Target sequence: MIDKSAFVHPTAIVEEGASIGANAHIGPFCIVGPHVEIGEGTVLKSHVVVNGHTKIGRDNEIYQFASIGEVNQDLKYAGEPTRVEIGDRNRIRRKRHHSSWHSPGRWD

Starting binder sequence: DHSDPNPIELDGVSEKQMRRYAPLLVENFRKYIEEFRANGIDGIVIYWRGKEVAFASADGEVRIIQ

The predicted pose of the binder on its target:
């Protein structure tokens, strides 16, 4: 359910089942998985992936290329989903320093 | 990689999700190509677990791994 005051850029993918709160902003090329909740006023800048069973609270800023709530295929066999909770007013960046970008095969 | 102007990293999604999302992201880029060119974005490349799985350029080139 996407609140009508939220902005979702037309190039973003918000899966059915996701919850997007009032005044939230989903920027270009973002992906929001089906079990994700995005709180009021939270901003996904661009190129952000939020997946898994993830709840993000209010007024967070998620910066470009951040990846939250990775779906681990081994956990699918165990039946235990990854659960992530992020509170309010956090600034979340991609964990990798830009100088540590990898050629294909190093991201594994 | 570091030389790509506009990478999209799908490492956090399953293979099923990647195969669904990559074509949609390419389609979305192409639909809004004028907006992206106006902002200096001339293409996208989509990676999954270090592999290029899709590419689209403003001049109309498209590659999707399948």
């Amino acid at each position: 359910m996407i609140d009508k005051s939220a902005f979702v850029h037309p190039t973003a993918i918000v899966e059915e089942g996701a919850s997007i709160g009032a005044n939230a902003h989903i920027g270009p090329f973002c992906i929001v998985g089906p079990h994700v909740e995005i709180g009021e006023g939270t901003v996904l800048k661009s190129h952000v992936v939020v997946n898994g069973h993830t709840k993000i609270g209010r007024d967070n800023e998620i910066y470009q290329f951040a990846s939250i709530g990775e779906v681990n295929q081994d956990l699918k066999y165990a039946g235990e989903p990854t659960r992530v909770e992020i509170g309010d007013r956090n600034r979340i960046r991609r964990k990798r320093h830009h100088s540590s970008w990898h050629s294909p095969g190093r991201w594994d | 990689d570091h030389s790509d102007p506009n990478p999209i990293e799908l490492d956090g999604v399953s293979e099923k999700q990647m195969r669904r999302y990559a074509p949609l992201l390419v389609e979305n880029f192409r639909k809004y190509i004028e907006e992206f060119r106006a902002n200096g974005i001339d293409g996208i490349v989509i990676y999954w677990r270090g592999k290029e799985v899709a590419f689209a350029s403003a001049d109309g080139e498209v590659r999707i791994i399948q």

The target sequence comes from acyl-[acyl-carrier-protein]–UDP-N-acetylglucosamine O-acyltransferase of Enterobacteriaceae, and the binder is a 66-residue miniprotein. All structures and binding effects described here are computed, and none has been measured.

The site is made of target loops. The binder's first helix lies across His9, Pro10, Thr11, Ile13, Glu15, Phe29 and Ile31, while its first strand and neighbouring loops reach His47, Asn51, Phe65 and Val71. The starting design serves as the first lead.

## Round 1: Q17L

For Q17L, the predicted binding outlook is strongly negative. Gln17, in the binder's first helix, hydrogen-bonds to target Asn51, whereas leucine has no polar group to offer and only grazes target Glu15. The binder shifts, also losing the bonds from its Gly12 to Asn51 and its Asn6 to His47. Gln17 probably helps hold it in register.

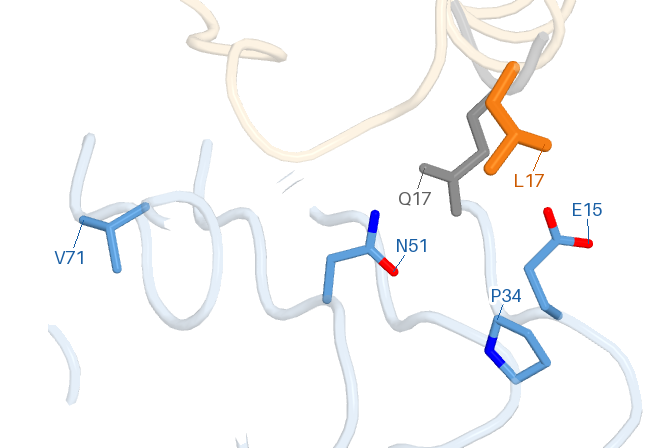
Q17L near target Glu15, Pro34, Asn51 and Val71, with the old side chain gray, the new one orange and target residues blue. Throughout, dashed lines are the polar contacts of just the one model drawn; a bond that most other predictions lack is treated as absent in the text.

## Round 2: H2V/P7R

Once H2V/P7R is in the sequence, affinity is predicted to be higher, and this variant becomes the current lead. Val2 brushes target Phe65 and Arg94, where His2 had no steady partner. In the first strand, Arg7 trades proline's packing against Phe65 for light contact with it and His47. The binder moves, bringing its Ser3 against Phe65 and letting its Pro5 backbone replace Asn6 in bonding to His47. This reseating may explain the gain, though neither mutation can be credited alone.

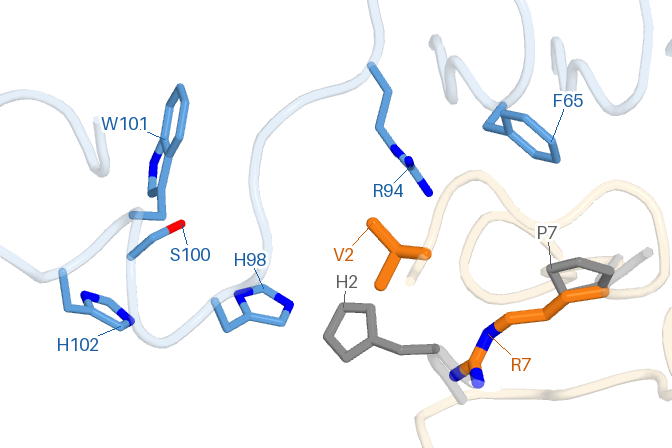
P7R and H2V near target Phe65, Arg94 and Trp101.

## Round 3: E9Y

The computed verdict on E9Y is a gain, and it joins the lead. Glu9, in the binder's first strand, only skims target Val49, while Tyr9 rests against target Phe65. An aromatic ring plausibly covers this nonpolar surface better than a carboxylate can. Binder Arg49 also gains a hydrogen bond to the backbone of target Val71.

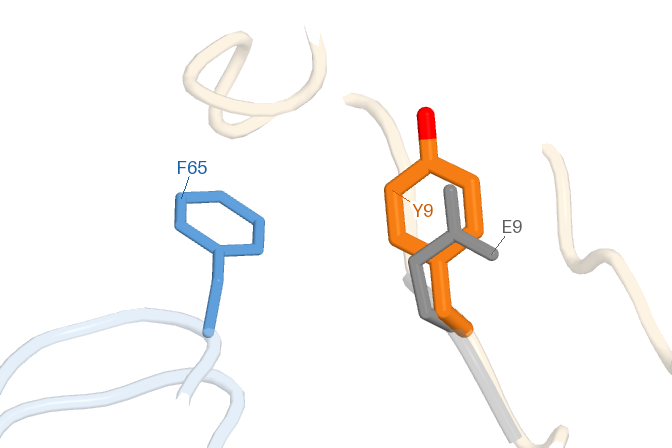
E9Y beside target Phe65.

## Round 4: R7P/G12T

R7P/G12T is predicted to be a large regression from the current lead. The restored Pro7 lies against target Phe65, but binder Pro5 loses its bond to His47. In the loop after the first strand, Gly12 makes backbone hydrogen bonds to target Asn51 and Val71. Thr12 keeps the former, loses the latter, bonds to Ser67 and contacts Ile68 and Gly69. Binder Leu10 also leaves Ile31, and Arg49 releases Val71. The new contacts apparently cannot repay these losses.

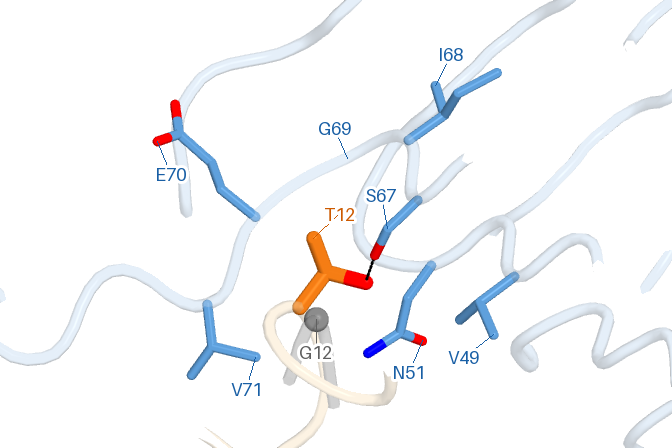
G12T among target Asn51, Ser67, Ile68, Gly69 and Val71.

## Round 5: I64V

For I64V, the predicted outlook is neutral, and the lead stays as it is. Neither side chain makes steady target contact from this position in the binder's fourth strand. Removing a methyl group while keeping a branched hydrophobic residue appears to be tolerated.

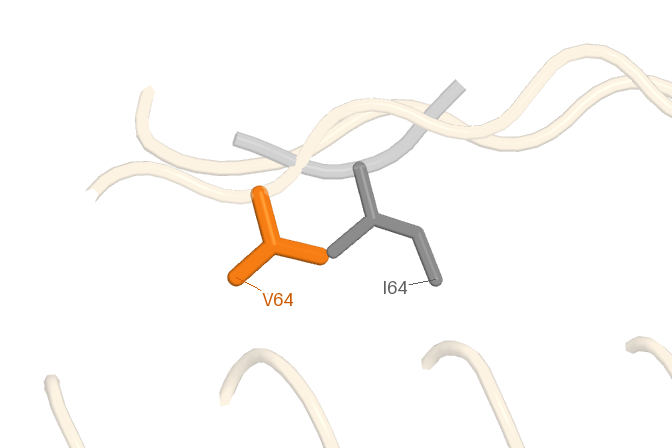
I64V, with no target residue close enough to be drawn.

## Round 6: L24R/F36Q

With L24R/F36Q in the sequence, affinity is expected to be about the same, and the pair is not kept. In the first helix, Arg24 lies against target Ile13 as leucine did, presumably through its aliphatic stem. Gln36 retains phenylalanine's contact with target Phe29 but not Thr11, and binder Leu25 and Ile44 lose touch with that ring. These positions seem to accept long polar residues, although opposing effects could be cancelling.

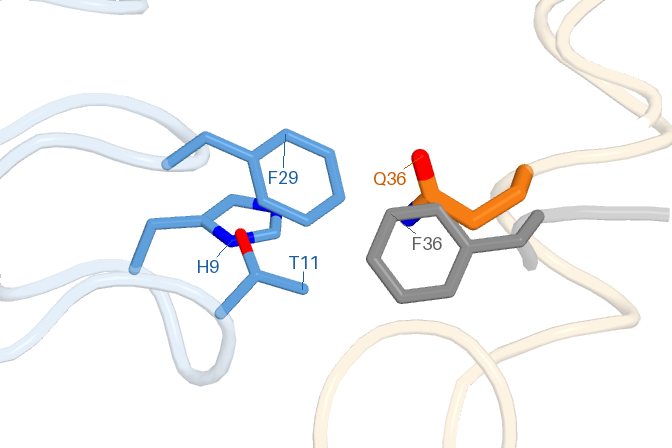
F36Q near target His9, Thr11 and Phe29.

## Round 7: L10N/E15S/Y32H

The computed verdict on L10N/E15S/Y32H is a heavy loss. Binder Leu10, a loop residue, covers target Ile31, while the polar Asn10 only skims Ile31 and Val49. In the helix, Ser15 gives up glutamate's faint contact with target Gln73, and His32 keeps tyrosine's contacts with Pro10 and Thr11. Binder Leu25 also withdraws from target Phe29 and Ile31. Reduced hydrophobic cover is a plausible cause, but no single mutation is isolated.

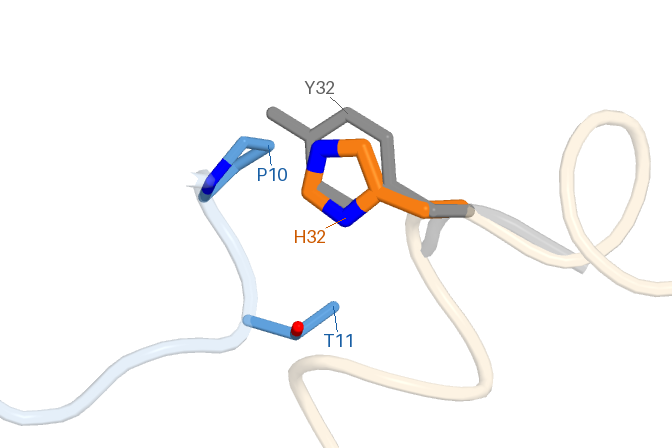
Y32H beside target Pro10 and Thr11.

## Round 8: G12T

G12T alone is predicted to be a regression from the current lead. Thr12 bonds to target Ser67 and contacts Glu70, but both of glycine's backbone bonds disappear. Binder Leu10 and Leu25 leave Ile31, and Arg49 releases Val71. A branched side chain probably keeps the loop from approaching as closely as glycine allows. The larger drop in round 4 suggests that reverting to Pro7 carries an additional cost.

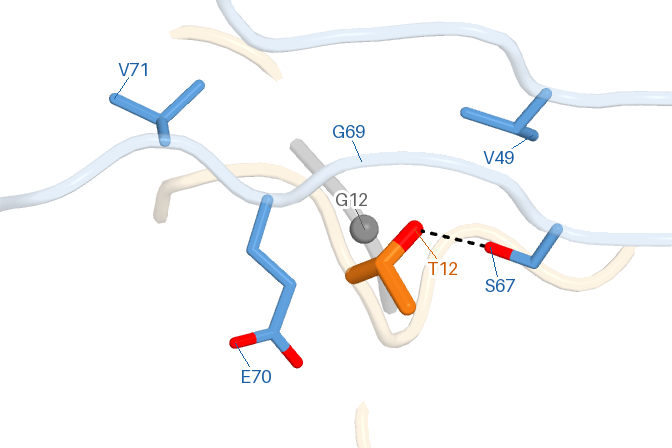
G12T among target Val49, Ser67, Gly69, Glu70 and Val71.

## Round 9: K16L/L25I/F29L

For K16L/L25I/F29L, all in the first helix, the predicted outlook is strongly negative. Position 16 has no steady target contact before or after. Ile25 keeps leucine's contacts with target Ile13 and Phe29 but misses Ile31. The binder's own Phe29 meets target Phe29, and the smaller leucine loses that contact. Thinner packing over this hydrophobic patch likely outweighs a new salt bridge from binder Asp1 to target Arg96.

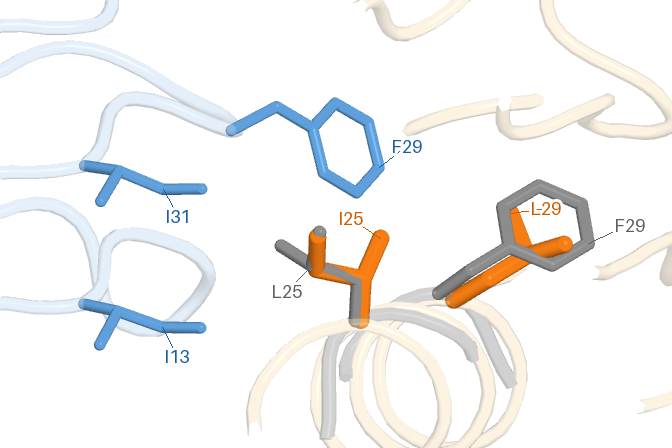
L25I and F29L near target Ile13, Phe29 and Ile31, with the old binder laid onto the new pose.

## Round 10: D1E/V13L

Once D1E/V13L is in the sequence, affinity is predicted to be lower. Binder Asp1 forms a salt bridge with target Arg94, which Glu1 fails to keep despite having the same charge. In the Gly12 loop, Leu13 presses against target Ile31, Val49 and Asn51, which valine only grazes, but binder Leu10 and Leu25 lose Ile31. Either the missing salt bridge or crowding by the larger residue could be responsible.

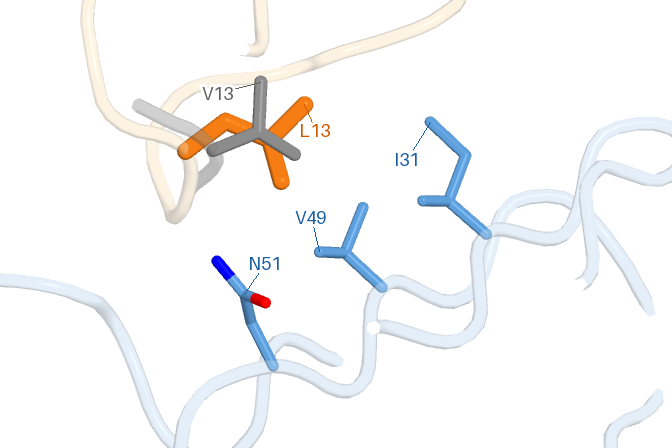
V13L beside target Ile31, Val49 and Asn51.

## Round 11: W48G

The computed verdict on W48G is a heavy loss, and the variant cannot be placed on the target with confidence. Trp48, in the binder's second strand, only brushes target Gln73, too little to explain the result. Glycine removes a large ring and loosens the backbone, so the binder's own fold may suffer.

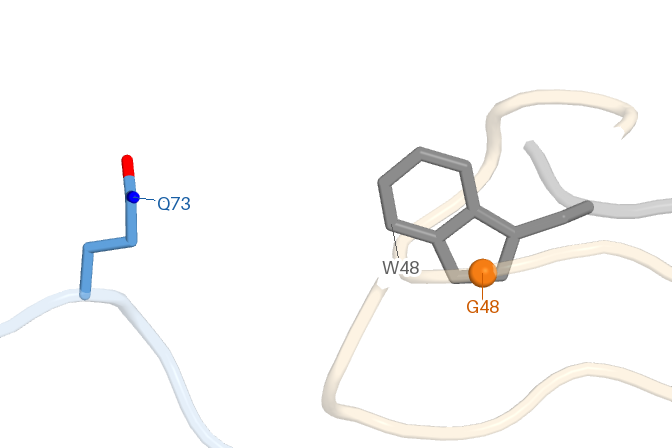
W48G near target Gln73.

## Round 12: S3T/L25V

S3T/L25V is predicted to fall behind the current lead. In the N-terminal loop, Thr3 sits more firmly against target Phe65 than serine does. In the helix, however, Leu25 spans target Ile13, Phe29 and Ile31, while Val25 reaches only Phe29. Binder Asn28 also loses its bond to the Thr11 backbone. Together with round 9, this suggests that β-branched residues at position 25 lack leucine's reach, though neither is tested alone.

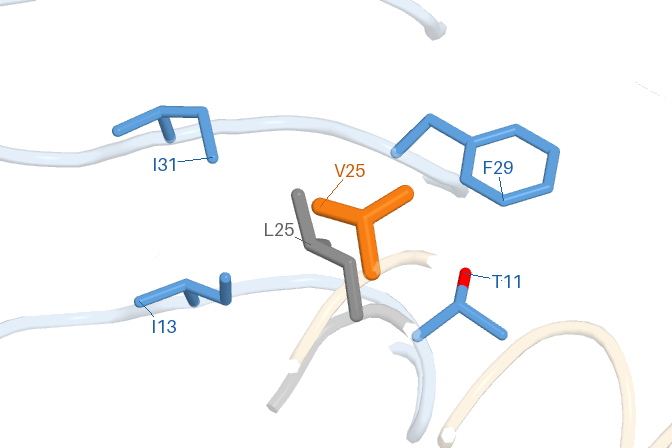
L25V near target Thr11, Ile13, Phe29 and Ile31.

## Round 13: G12H/F36N

For G12H/F36N, the predicted outlook is strongly negative. His12 leans on target Ser67, Gly69 and Glu70, giving up glycine's backbone bonds to Asn51 and Val71. Asn36 keeps contact with target Phe29 but loses Thr11. The binder moves, and its Leu10 and Arg49 lose their partners, as they do with Thr12. That recurrence points to bulk at position 12, although Asn36 may contribute.

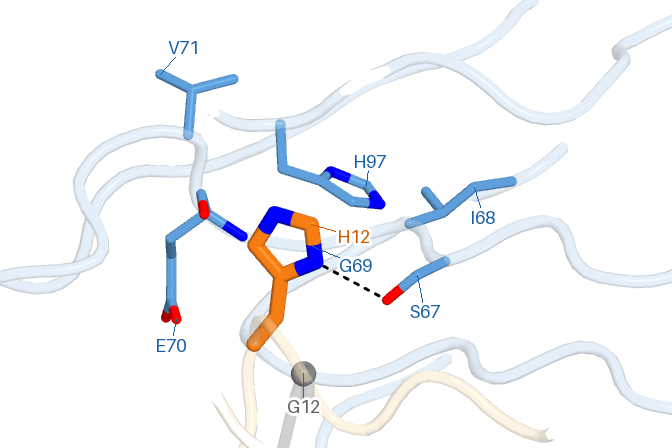
G12H near target Ser67, Gly69, Glu70 and Val71.

## Round 14: E15Q/E35F

With E15Q/E35F in the binder's helix, affinity is expected to be lower. Gln15 loses glutamate's light contact with target Gln73, which binder Ser14 now touches. Phe35 replaces glutamate's hydrogen bond to target His9 with nonpolar contact, and binder Arg49 releases Val71. His9 may prefer a polar partner, though the two mutations are not separated.

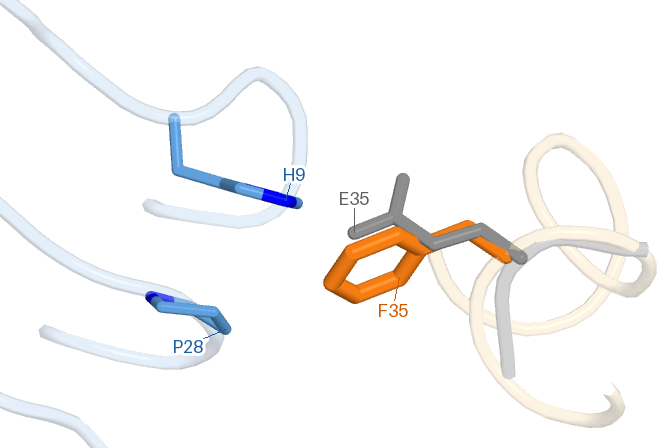
E35F near target His9 and Pro28.

## Round 15: D4L/R20Y/E35M

The computed verdict on D4L/R20Y/E35M is a loss. Leu4 swaps aspartate's faint contact with target Phe65 for packing against Pro28, and binder Pro5 settles against His47, Gln64 and Phe65. In the helix, Tyr20 cannot reproduce arginine's salt bridge to target Glu15, and Met35 touches His9 without hydrogen-bonding to it. Binder Tyr32 also loses Thr11, and Arg49 loses Val71. Extra packing near the N-terminus seems a poor exchange for these polar interactions.

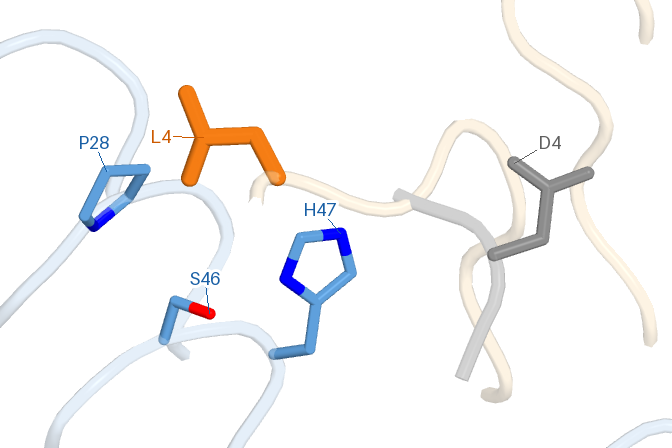
D4L near target Pro28, Ser46 and His47, with the old binder laid onto the new pose.

## Round 16: W48L

W48L is predicted to be a large regression from the current lead, and no reliable binding arrangement emerges. Tryptophan's slight contact with target Gln73 again offers little explanation. Since leucine is hydrophobic and fares poorly just as glycine does, the size or shape of the indole ring may be needed to support the binder's structure.

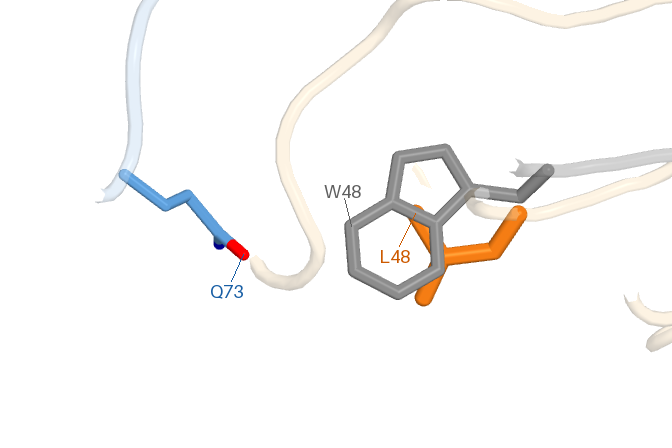
W48L near target Gln73, with the variant laid onto the earlier design's pose.

## Round 17: Y32N/F36L/R49K

For Y32N/F36L/R49K, the predicted outlook is positive, and the variant becomes the current lead. In the helix, Asn32 keeps tyrosine's contacts with target Pro10 and Thr11, and Leu36 keeps phenylalanine's with Thr11 and Phe29. Lys49, in a loop, gives up arginine's bond to Val71 and only skims Gln73, while binder Leu25 leaves target Phe29. The contacts do not explain the gain. Smaller residues may fit this end of the helix more easily, but none is tested alone.

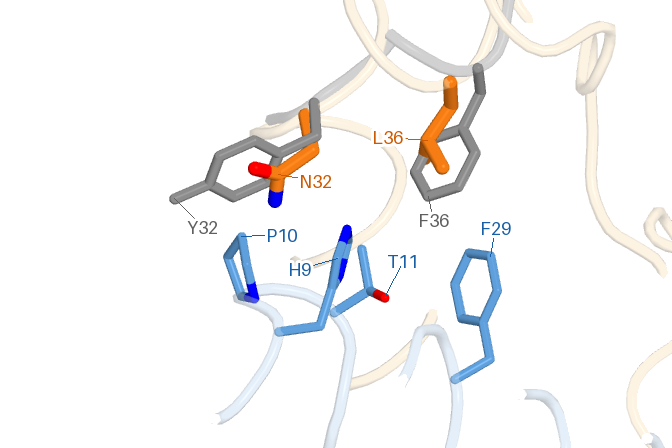
F36L and Y32N near target His9, Pro10, Thr11 and Phe29.

## Round 18: Y9R/L36F

Once Y9R/L36F is in the sequence, affinity is predicted to be much lower. The binder adopts a different orientation: Arg9 contacts target Glu70 instead of Phe65, and Phe36 meets His47 and Phe65 instead of Thr11 and Phe29. Because earlier leads accommodate Phe36, losing the aromatic residue at position 9 is the likelier cause, though this is an inference.

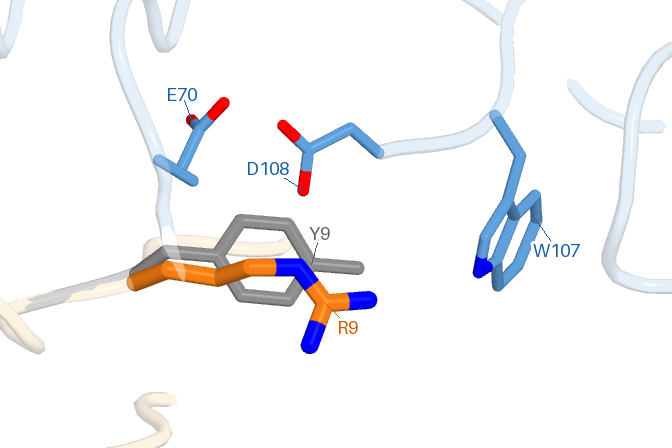
Y9R near target Glu70, Trp107 and Asp108, with the old binder laid onto the new pose.

## Final design

The best design is the lead from round 17, carrying H2V/P7R/E9Y/Y32N/F36L/R49K. It is predicted to bind far better than the starting design, and its interface is modelled with confidence.

Final binder sequence: DVSDPNRIYLDGVSEKQMRRYAPLLVENFRKNIEELRANGIDGIVIYWKGKEVAFASADGEVRIIQ

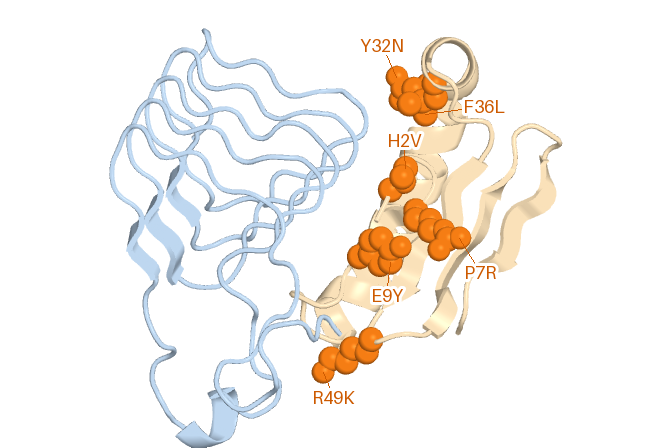
The final complex, with the target pale blue, the binder pale orange and side chains that differ from the start shown as orange spheres.

## What the predictions favor

The predictions favor hydrophobic cover over target Ile13, Phe29 and Ile31, supplied by binder Ile8, Leu10, Tyr21, Leu24, Leu25, Phe29, Leu36 and Ile44. They also favor an aromatic residue at binder position 9 against target Phe65, with Val2 and Arg7 retained nearby. Positions 32 and 36 need not be aromatic, as asparagine and leucine maintain the contacts around target Thr11.

Among polar contacts, the clearest preferences are binder Gly12, whose backbone bonds to target Asn51 and Val71, and binder Gln17, which also bonds to Asn51. Less direct evidence supports keeping binder Asp1 against target Arg94, Arg20 against Glu15, Asn28 against the Thr11 backbone and Glu35 against His9.

The predictions argue against adding a side chain at position 12, exchanging these polar partners for hydrophobic ones, or replacing Trp48 despite its marginal target contact. More tentatively, they disfavor a polar residue at position 10, β-branching at 25 and a smaller residue at 29.